Designing a minibinder against head decoration protein

The target is head decoration protein: MTSITETNNLGDLLKYEASSLYSREQITVAKGQNLKLGTVVGCDKDDVIKVINPTATDGTQTAIGVITSDVNATENTKAVIITRIAMLADHAVVWPGNITEEQKAAAIKQLEGRGIIIRKGV

The starting minibinder is: SKEDQQRVLRLLDKFVEAIRKNGYDFKKVKRIGLILVKEMKKYAHDPEVQEIVQQFEMFVNYLLNN

Predicted starting complex, target first:
Amino acid sequence: MTSITETNNLGDLLKYEASSLYSREQITVAKGQNLKLGTVVGCDKDDVIKVINPTATDGTQTAIGVITSDVNATENTKAVIITRIAMLADHAVVWPGNITEEQKAAAIKQLEGRGIIIRKGV
Amino acid sequence: SKEDQQRVLRLLDKFVEAIRKNGYDFKKVKRIGLILVKEMKKYAHDPEVQEIVQQFEMFVNYLLNN
Repeated sequence: MTSITETNNLGDLLKYEASSLYSREQITVAKGQNLKLGTVVGCDKDDVIKVINPTATDGTQTAIGVITSDVNATENTKAVIITRIAMLADHAVVWPGNITEEQKAAAIKQLEGRGIIIRKGV
Repeated sequence: SKEDQQRVLRLLDKFVEAIRKNGYDFKKVKRIGLILVKEMKKYAHDPEVQEIVQQFEMFVNYLLNN
């Protein structure tokens, strides 16, 4: 019997990548962010990442990648994102609860511009 | 070697650029991916880049079959 894993893991999210050396980057998660593995993130002008905020004007409105671990940032915290050439399982990608379908589609297109493809049924 | 690694990483950058230019036109991006795999295989005997080349080839082949 296959156990249902209540926690997401990287293998559930990340189906293919060009190389961990190329596809992943270490970046700073902004203090105050609580991110789950698979959360779509944007980067502000100070090179810190936050959950994607499609209505922002500080840079975090643009999807640049997906976080690879749970992060509870009580202070600015280094973490790893997938930011280039990868395939992610749709069911494991985490979106803000208030994101509209139009905003999600725009973010998906932004990720596709980096070679990040979100696929169903994988 | 570091030189081989840099060459392979630059080829990956070319693939990302191809996606950006072509809006993920599957036919064109797949064709460019295959060309880049062929170029990367020139370095496939170098253990520092062998896995990168193998993983990229797998990714391109996945696109070809989907």

All structures and binding effects described here are computed predictions that only experiments could confirm.

The first mutant, V16→R in the binder's first helix, is expected to hurt. A small hydrophobic side chain becomes long and positively charged. Neither this mutant nor the starting design can be placed reliably on the target, so there are no contacts to explain the difference. The start remains the running best.

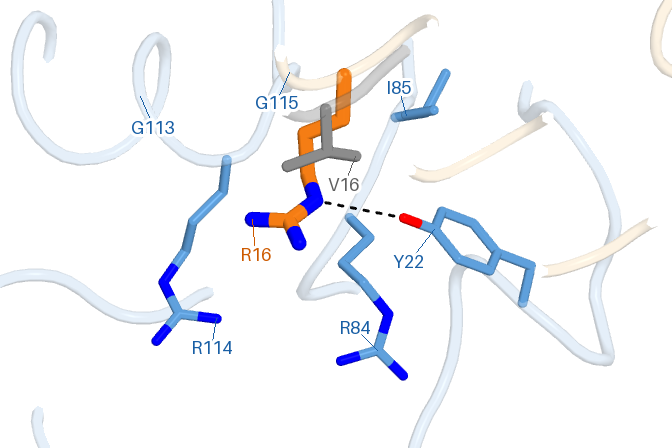
V16→R near target Y22, R84, I85 and R114, with the old side chain in gray, the new one in orange and target residues in blue. Here and below, any dashes link polar atoms that lie close in one sampled model; the discussion ignores those that don't recur across predictions.

Y62→H, in the third helix, is expected to help greatly. The binder now takes up a well-defined position, where H62 hydrogen-bonds to target Y16 and rests against Y16 and M87, with a backbone hydrogen bond to target R119. Histidine's smaller ring probably fits here better than tyrosine's, while offering a nitrogen to the neighboring Y16. This mutant becomes the running best.

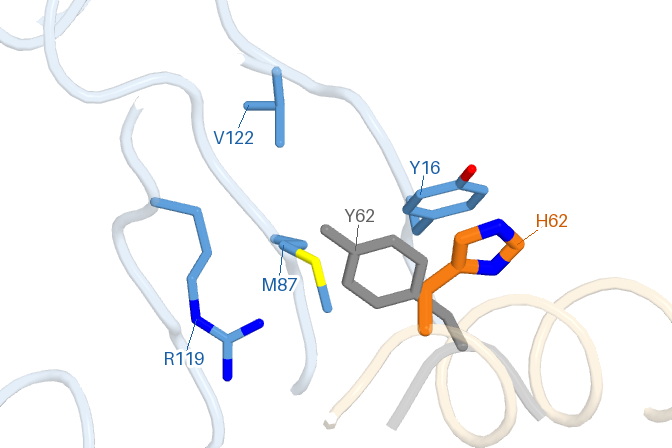
Y62→H with target Y16, M87 and R119.

Also in the third helix, Q55→G is expected to make little difference. Glutamine only grazes the target stretch from E17 to S20, so there is little to lose. Binder I19 and F59 pick up contacts with target G115 and I117, respectively, but bring no net benefit, and Q55 stays.

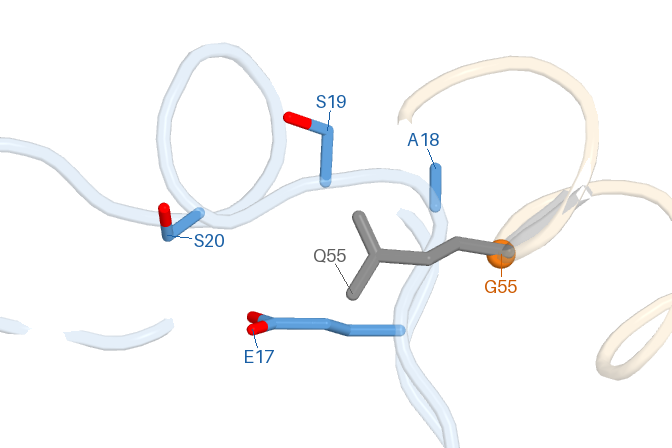
Q55→G beside target E17, A18, S19 and S20.

R20→K, in the first helix, is expected to leave binding about the same. Both side chains are long and positive, and both merely brush target G113, which suggests that the choice between them matters little. The running best keeps its arginine.

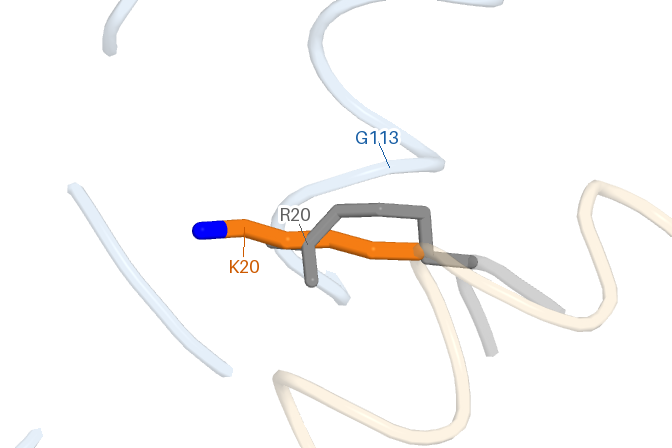
R20→K next to target G113.

The third-helix pair F59→V/L63→F is expected to hurt badly. In the running best, F59 lies against target Y16, I85, A86 and M87, and L63 has a backbone hydrogen bond to target R119. The mutant has no dependable placement and is dropped. Valine may be too small to cover that hydrophobic patch, or the new phenylalanine may crowd its neighbors, but the two effects cannot be separated.

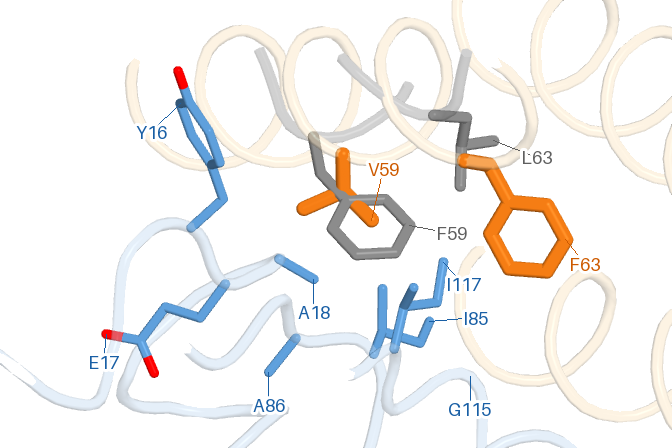
F59→V/L63→F with target Y16, I85, A86 and I117.

L9→F, in the first helix, is expected to help. Like leucine, phenylalanine sits against L21 and Y22 in a target helix, and its broad ring plausibly covers these side chains better. Elsewhere, binder I19 gains contact with target G115, while binder Q5 and Y24 lose touch with target L21 and E112, respectively. F9 joins H62 in the running best.

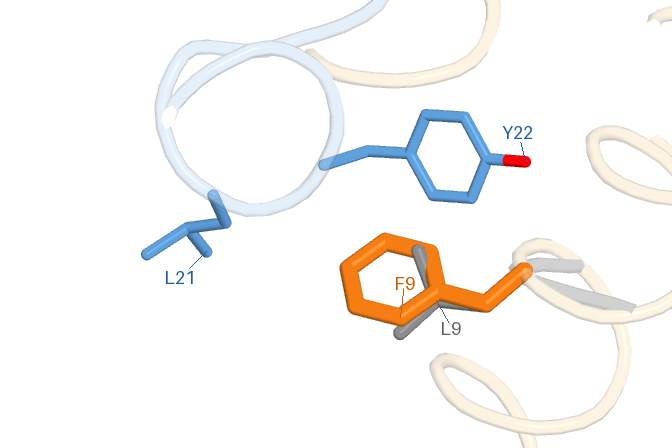
L9→F against target L21 and Y22.

One helical turn along, L12→D is expected to hurt severely. L12 nestles among target A18, Y22 and I85, and with aspartate there the binder no longer settles into a clear position. The likely reason is the cost of taking a charged group out of water and putting it in largely nonpolar surroundings. Leucine stays.

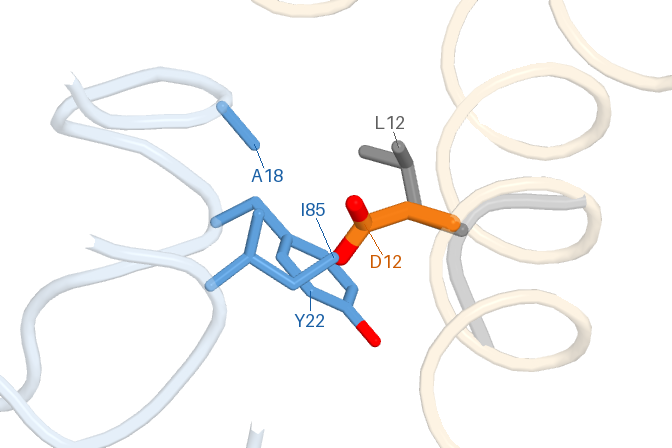
L12→D, overlaid on the earlier design's pose, with target A18, Y22 and I85.

F9→D/F15→I/L64→S is expected to hurt a great deal. D9 gives up the packing against target L21 and only skims Y22, and binder D13 also stops packing against Y22. By comparison, I15 still meets target I85, and position 64 remains at the fringe of target R119. This points to D9 as the main problem, without proving it. New contacts from binder R20 to target G113 do not compensate, and the mutant is set aside.

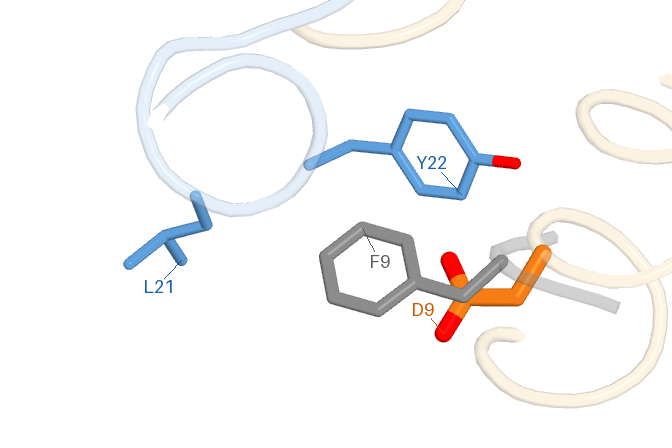
F9→D with target L21 and Y22.

Q55→Y/H62→Y is expected to hurt sharply. Q55 has only glancing contact with the target, whereas H62 provides the hydrogen bond to target Y16 and packs against Y16 and M87. The mutant cannot be positioned with confidence, just like the starting design, which also has Y62. That makes position 62 the likelier cause, although added bulk at 55 could contribute. Neither replacement is kept.

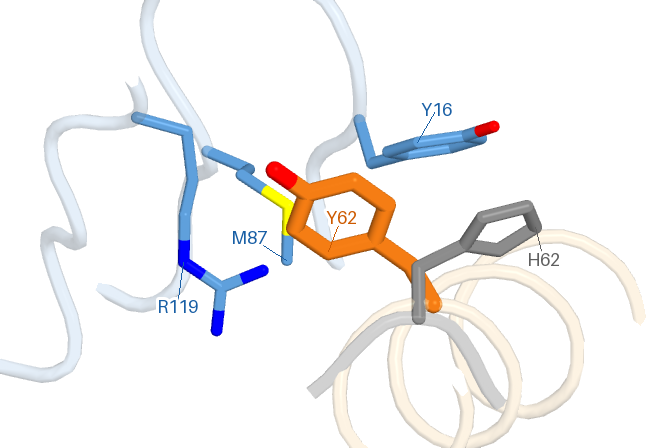
H62→Y, overlaid on the earlier design's pose, with target Y16, M87 and R119.

Together, I52→R/H62→R/N65→T are expected to hurt heavily. The contacts do not show why. R52 still meets target S19, now with a hydrogen bond, and also reaches L21. R62 preserves the interactions with target Y16 and M87, and T65 stays as loosely associated with target R119 as N65. Confining flexible, charged arginines at the interface may be costly. The running best is unchanged.

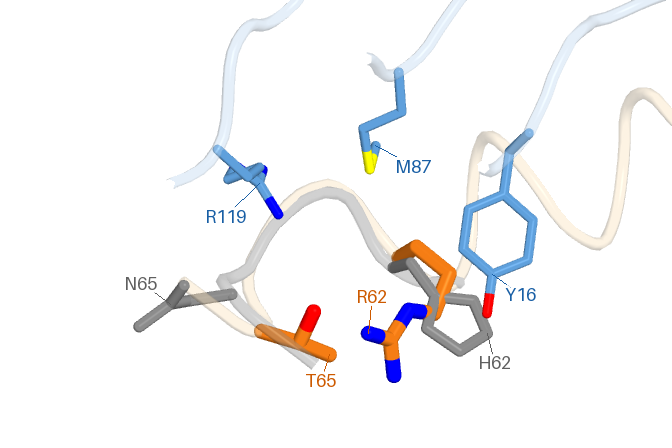
H62→R/N65→T near target Y16, M87 and R119.

Y24→G/F59→Y is expected to help. Y59 keeps the ring against Y16, I85, A86 and M87 of the target and adds a hydrogen bond to the backbone of target G115. Position 24, in a binder loop, makes no lasting target contact in either form. The new hydroxyl is thus an appealing explanation, though glycine could also ease the turn of the loop. Both replacements enter the running best.

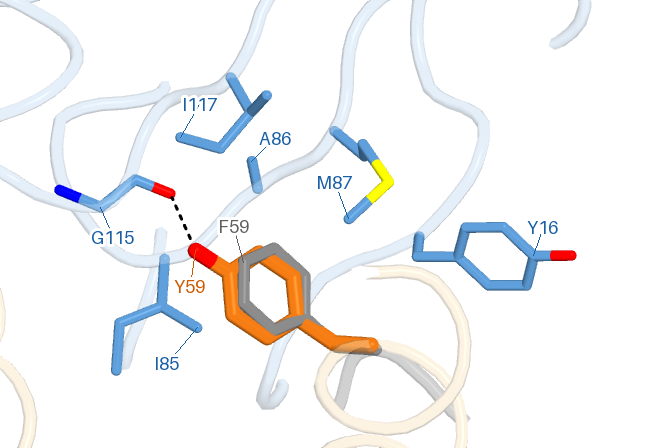
F59→Y among target Y16, I85, A86, M87 and G115.

Back in the first helix, D13→F is expected to hurt considerably. Aspartate packs against target Y22 and forms both side-chain and backbone hydrogen bonds with it. With phenylalanine, only the backbone bond remains. Tyrosine has a polar hydroxyl as well as a ring, and this position seems to need a small hydrogen-bonding partner for it. D13 is retained.

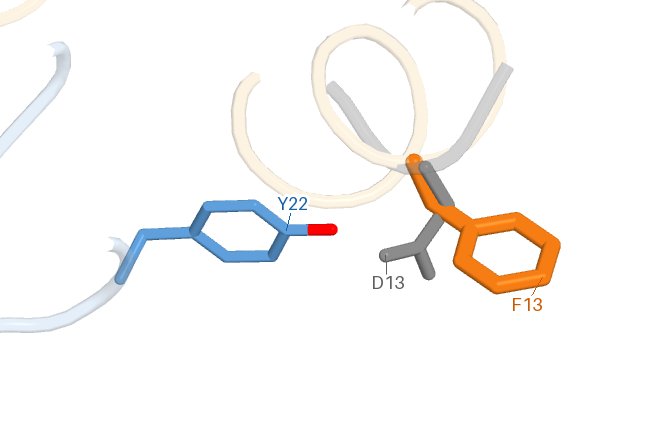
D13→F beside target Y22.

L12→A/N65→W is expected to hurt badly. Alanine still touches target Y22 but no longer reaches A18 or I85. Binder F56 shifts its contact from target I85 to Y22, and Y59 loses target Y16. Near the binder's end, W65 has only a backbone hydrogen bond to target R119, where N65 offers packing and a side-chain bond. An underfilled hydrophobic site at 12 is a reasonable explanation, but either replacement could matter, and both are discarded.

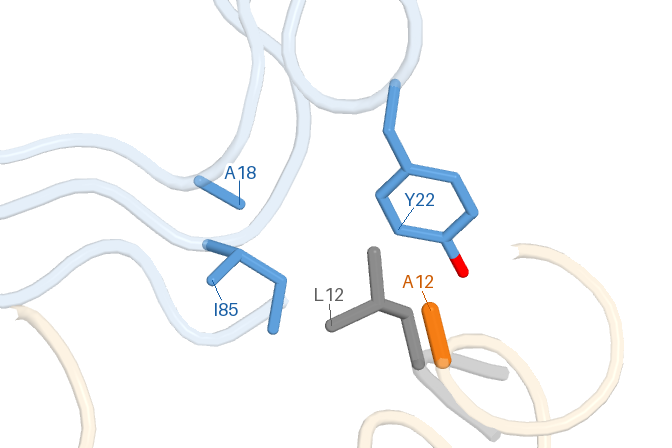
L12→A with target A18, Y22 and I85.

I19→S/G23→V/N66→Q is expected to help. Serine gives up isoleucine's packing against target G113 and G115, while V23, in the loop after the first helix, makes new contact with K109 and E112 on a target helix. Binder V16 now reaches target R84, and the backbones of binder R20 and target G113 form a hydrogen bond. Q66 only grazes target R119. Less bulk at 19 and more at 23 may let this region seat better, though neither is tested alone. All three pass into the running best.

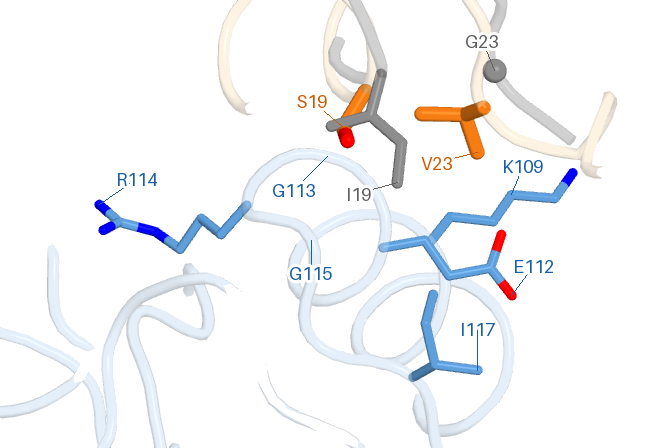
I19→S/G23→V near target K109, E112, G113 and G115.

D13→W/F26→Q/L64→W is expected to hurt severely. W13 lies against target Y22 but lacks aspartate's side-chain hydrogen bond. In the second helix, Q26 loses the contacts that phenylalanine makes with target E112 and I117. W64 does reach I117, but binder Y59 loses it, and N65 loses its backbone bond to target R119. Any of these losses could contribute, and the mutant is not carried forward.

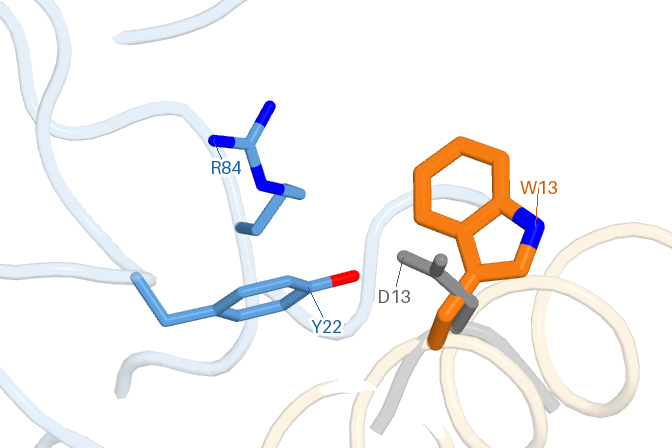
D13→W with target Y22 and R84.

The combination L12→F/D13→I/F56→Y is expected to hurt greatly. In the running best, L12 and F56 both rest on target A18 and I85, and D13 bonds to target Y22. The mutant finds no reliable placement. Enlarging both hydrophobic side chains may crowd their shared patch, and isoleucine cannot supply aspartate's hydrogen bond. The running best stands.

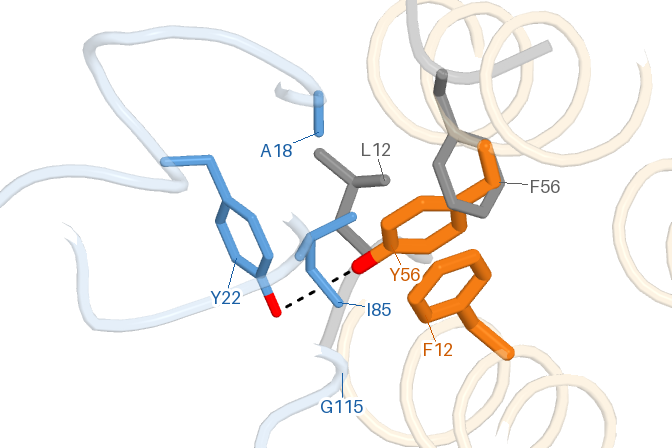
L12→F/F56→Y near target A18, Y22, I85 and G115.

L12→F/F15→Y is expected to have little net effect. F12 meets target A18, Y22 and I85 just as leucine does, and Y15 keeps the contact with I85. Binder S19 and L63 gain packing against target G113 and I117, respectively, while D13 loses its packing against Y22. Position 12 can apparently hold a ring, so the previous mutant's trouble more likely comes from D13→I, F56→Y or the combination. These replacements are not adopted.

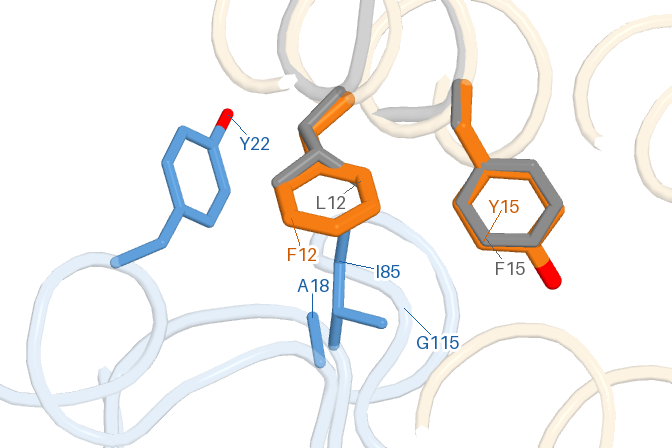
L12→F/F15→Y with target A18, Y22, I85 and G115.

The best design overall carries L9→F/I19→S/G23→V/Y24→G/F59→Y/Y62→H/N66→Q. Its interface is modelled with confidence, and it is predicted to bind far better than the start.

Its sequence is: SKEDQQRVFRLLDKFVEASRKNVGDFKKVKRIGLILVKEMKKYAHDPEVQEIVQQFEMYVNHLLNQ

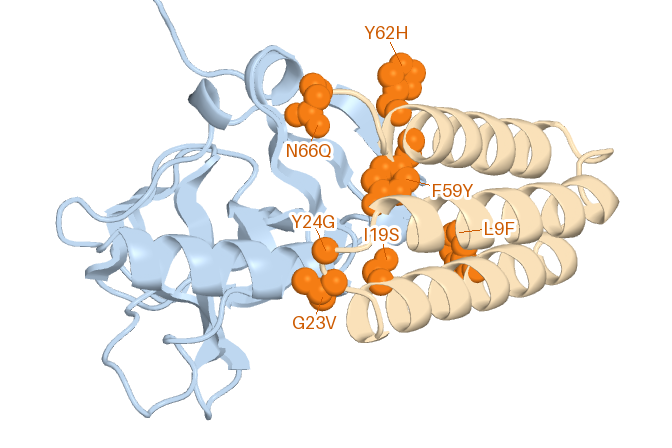
The final complex, with the target in pale blue, the binder in pale orange and side chains that differ from the start as orange spheres.

The predictions favor a binder that covers the target's hydrophobic surface around Y22 and I85 with sizeable nonpolar side chains. On the binder's first helix, that means phenylalanine at 9 against target L21 and Y22, and leucine or possibly phenylalanine at 12, supported by F15 and V16. Position 13 is the polar exception, where aspartate is favored as a hydrogen-bond partner for target Y22.

On the third helix, the favored design puts F56 against target A18 and I85, and an aromatic ring at 59 across target Y16, I85, A86 and M87, with tyrosine also reaching the backbone of G115. Histidine is preferred at 62, bonded to target Y16. Around the edges, a small residue at 19 accompanies V23 and F26 near target E112, while binder positions 63 and 65 have backbone hydrogen bonds to target R119.

The clearest things to avoid are aspartate at 12, phenylalanine at 13 and tyrosine at 62. Mutants with several replacements also argue, less directly, against charge at 9 or 62 and against shrinking 12 or 59. The side chains at 20 and 55 appear more forgiving, at least for the lysine and glycine tried alone there.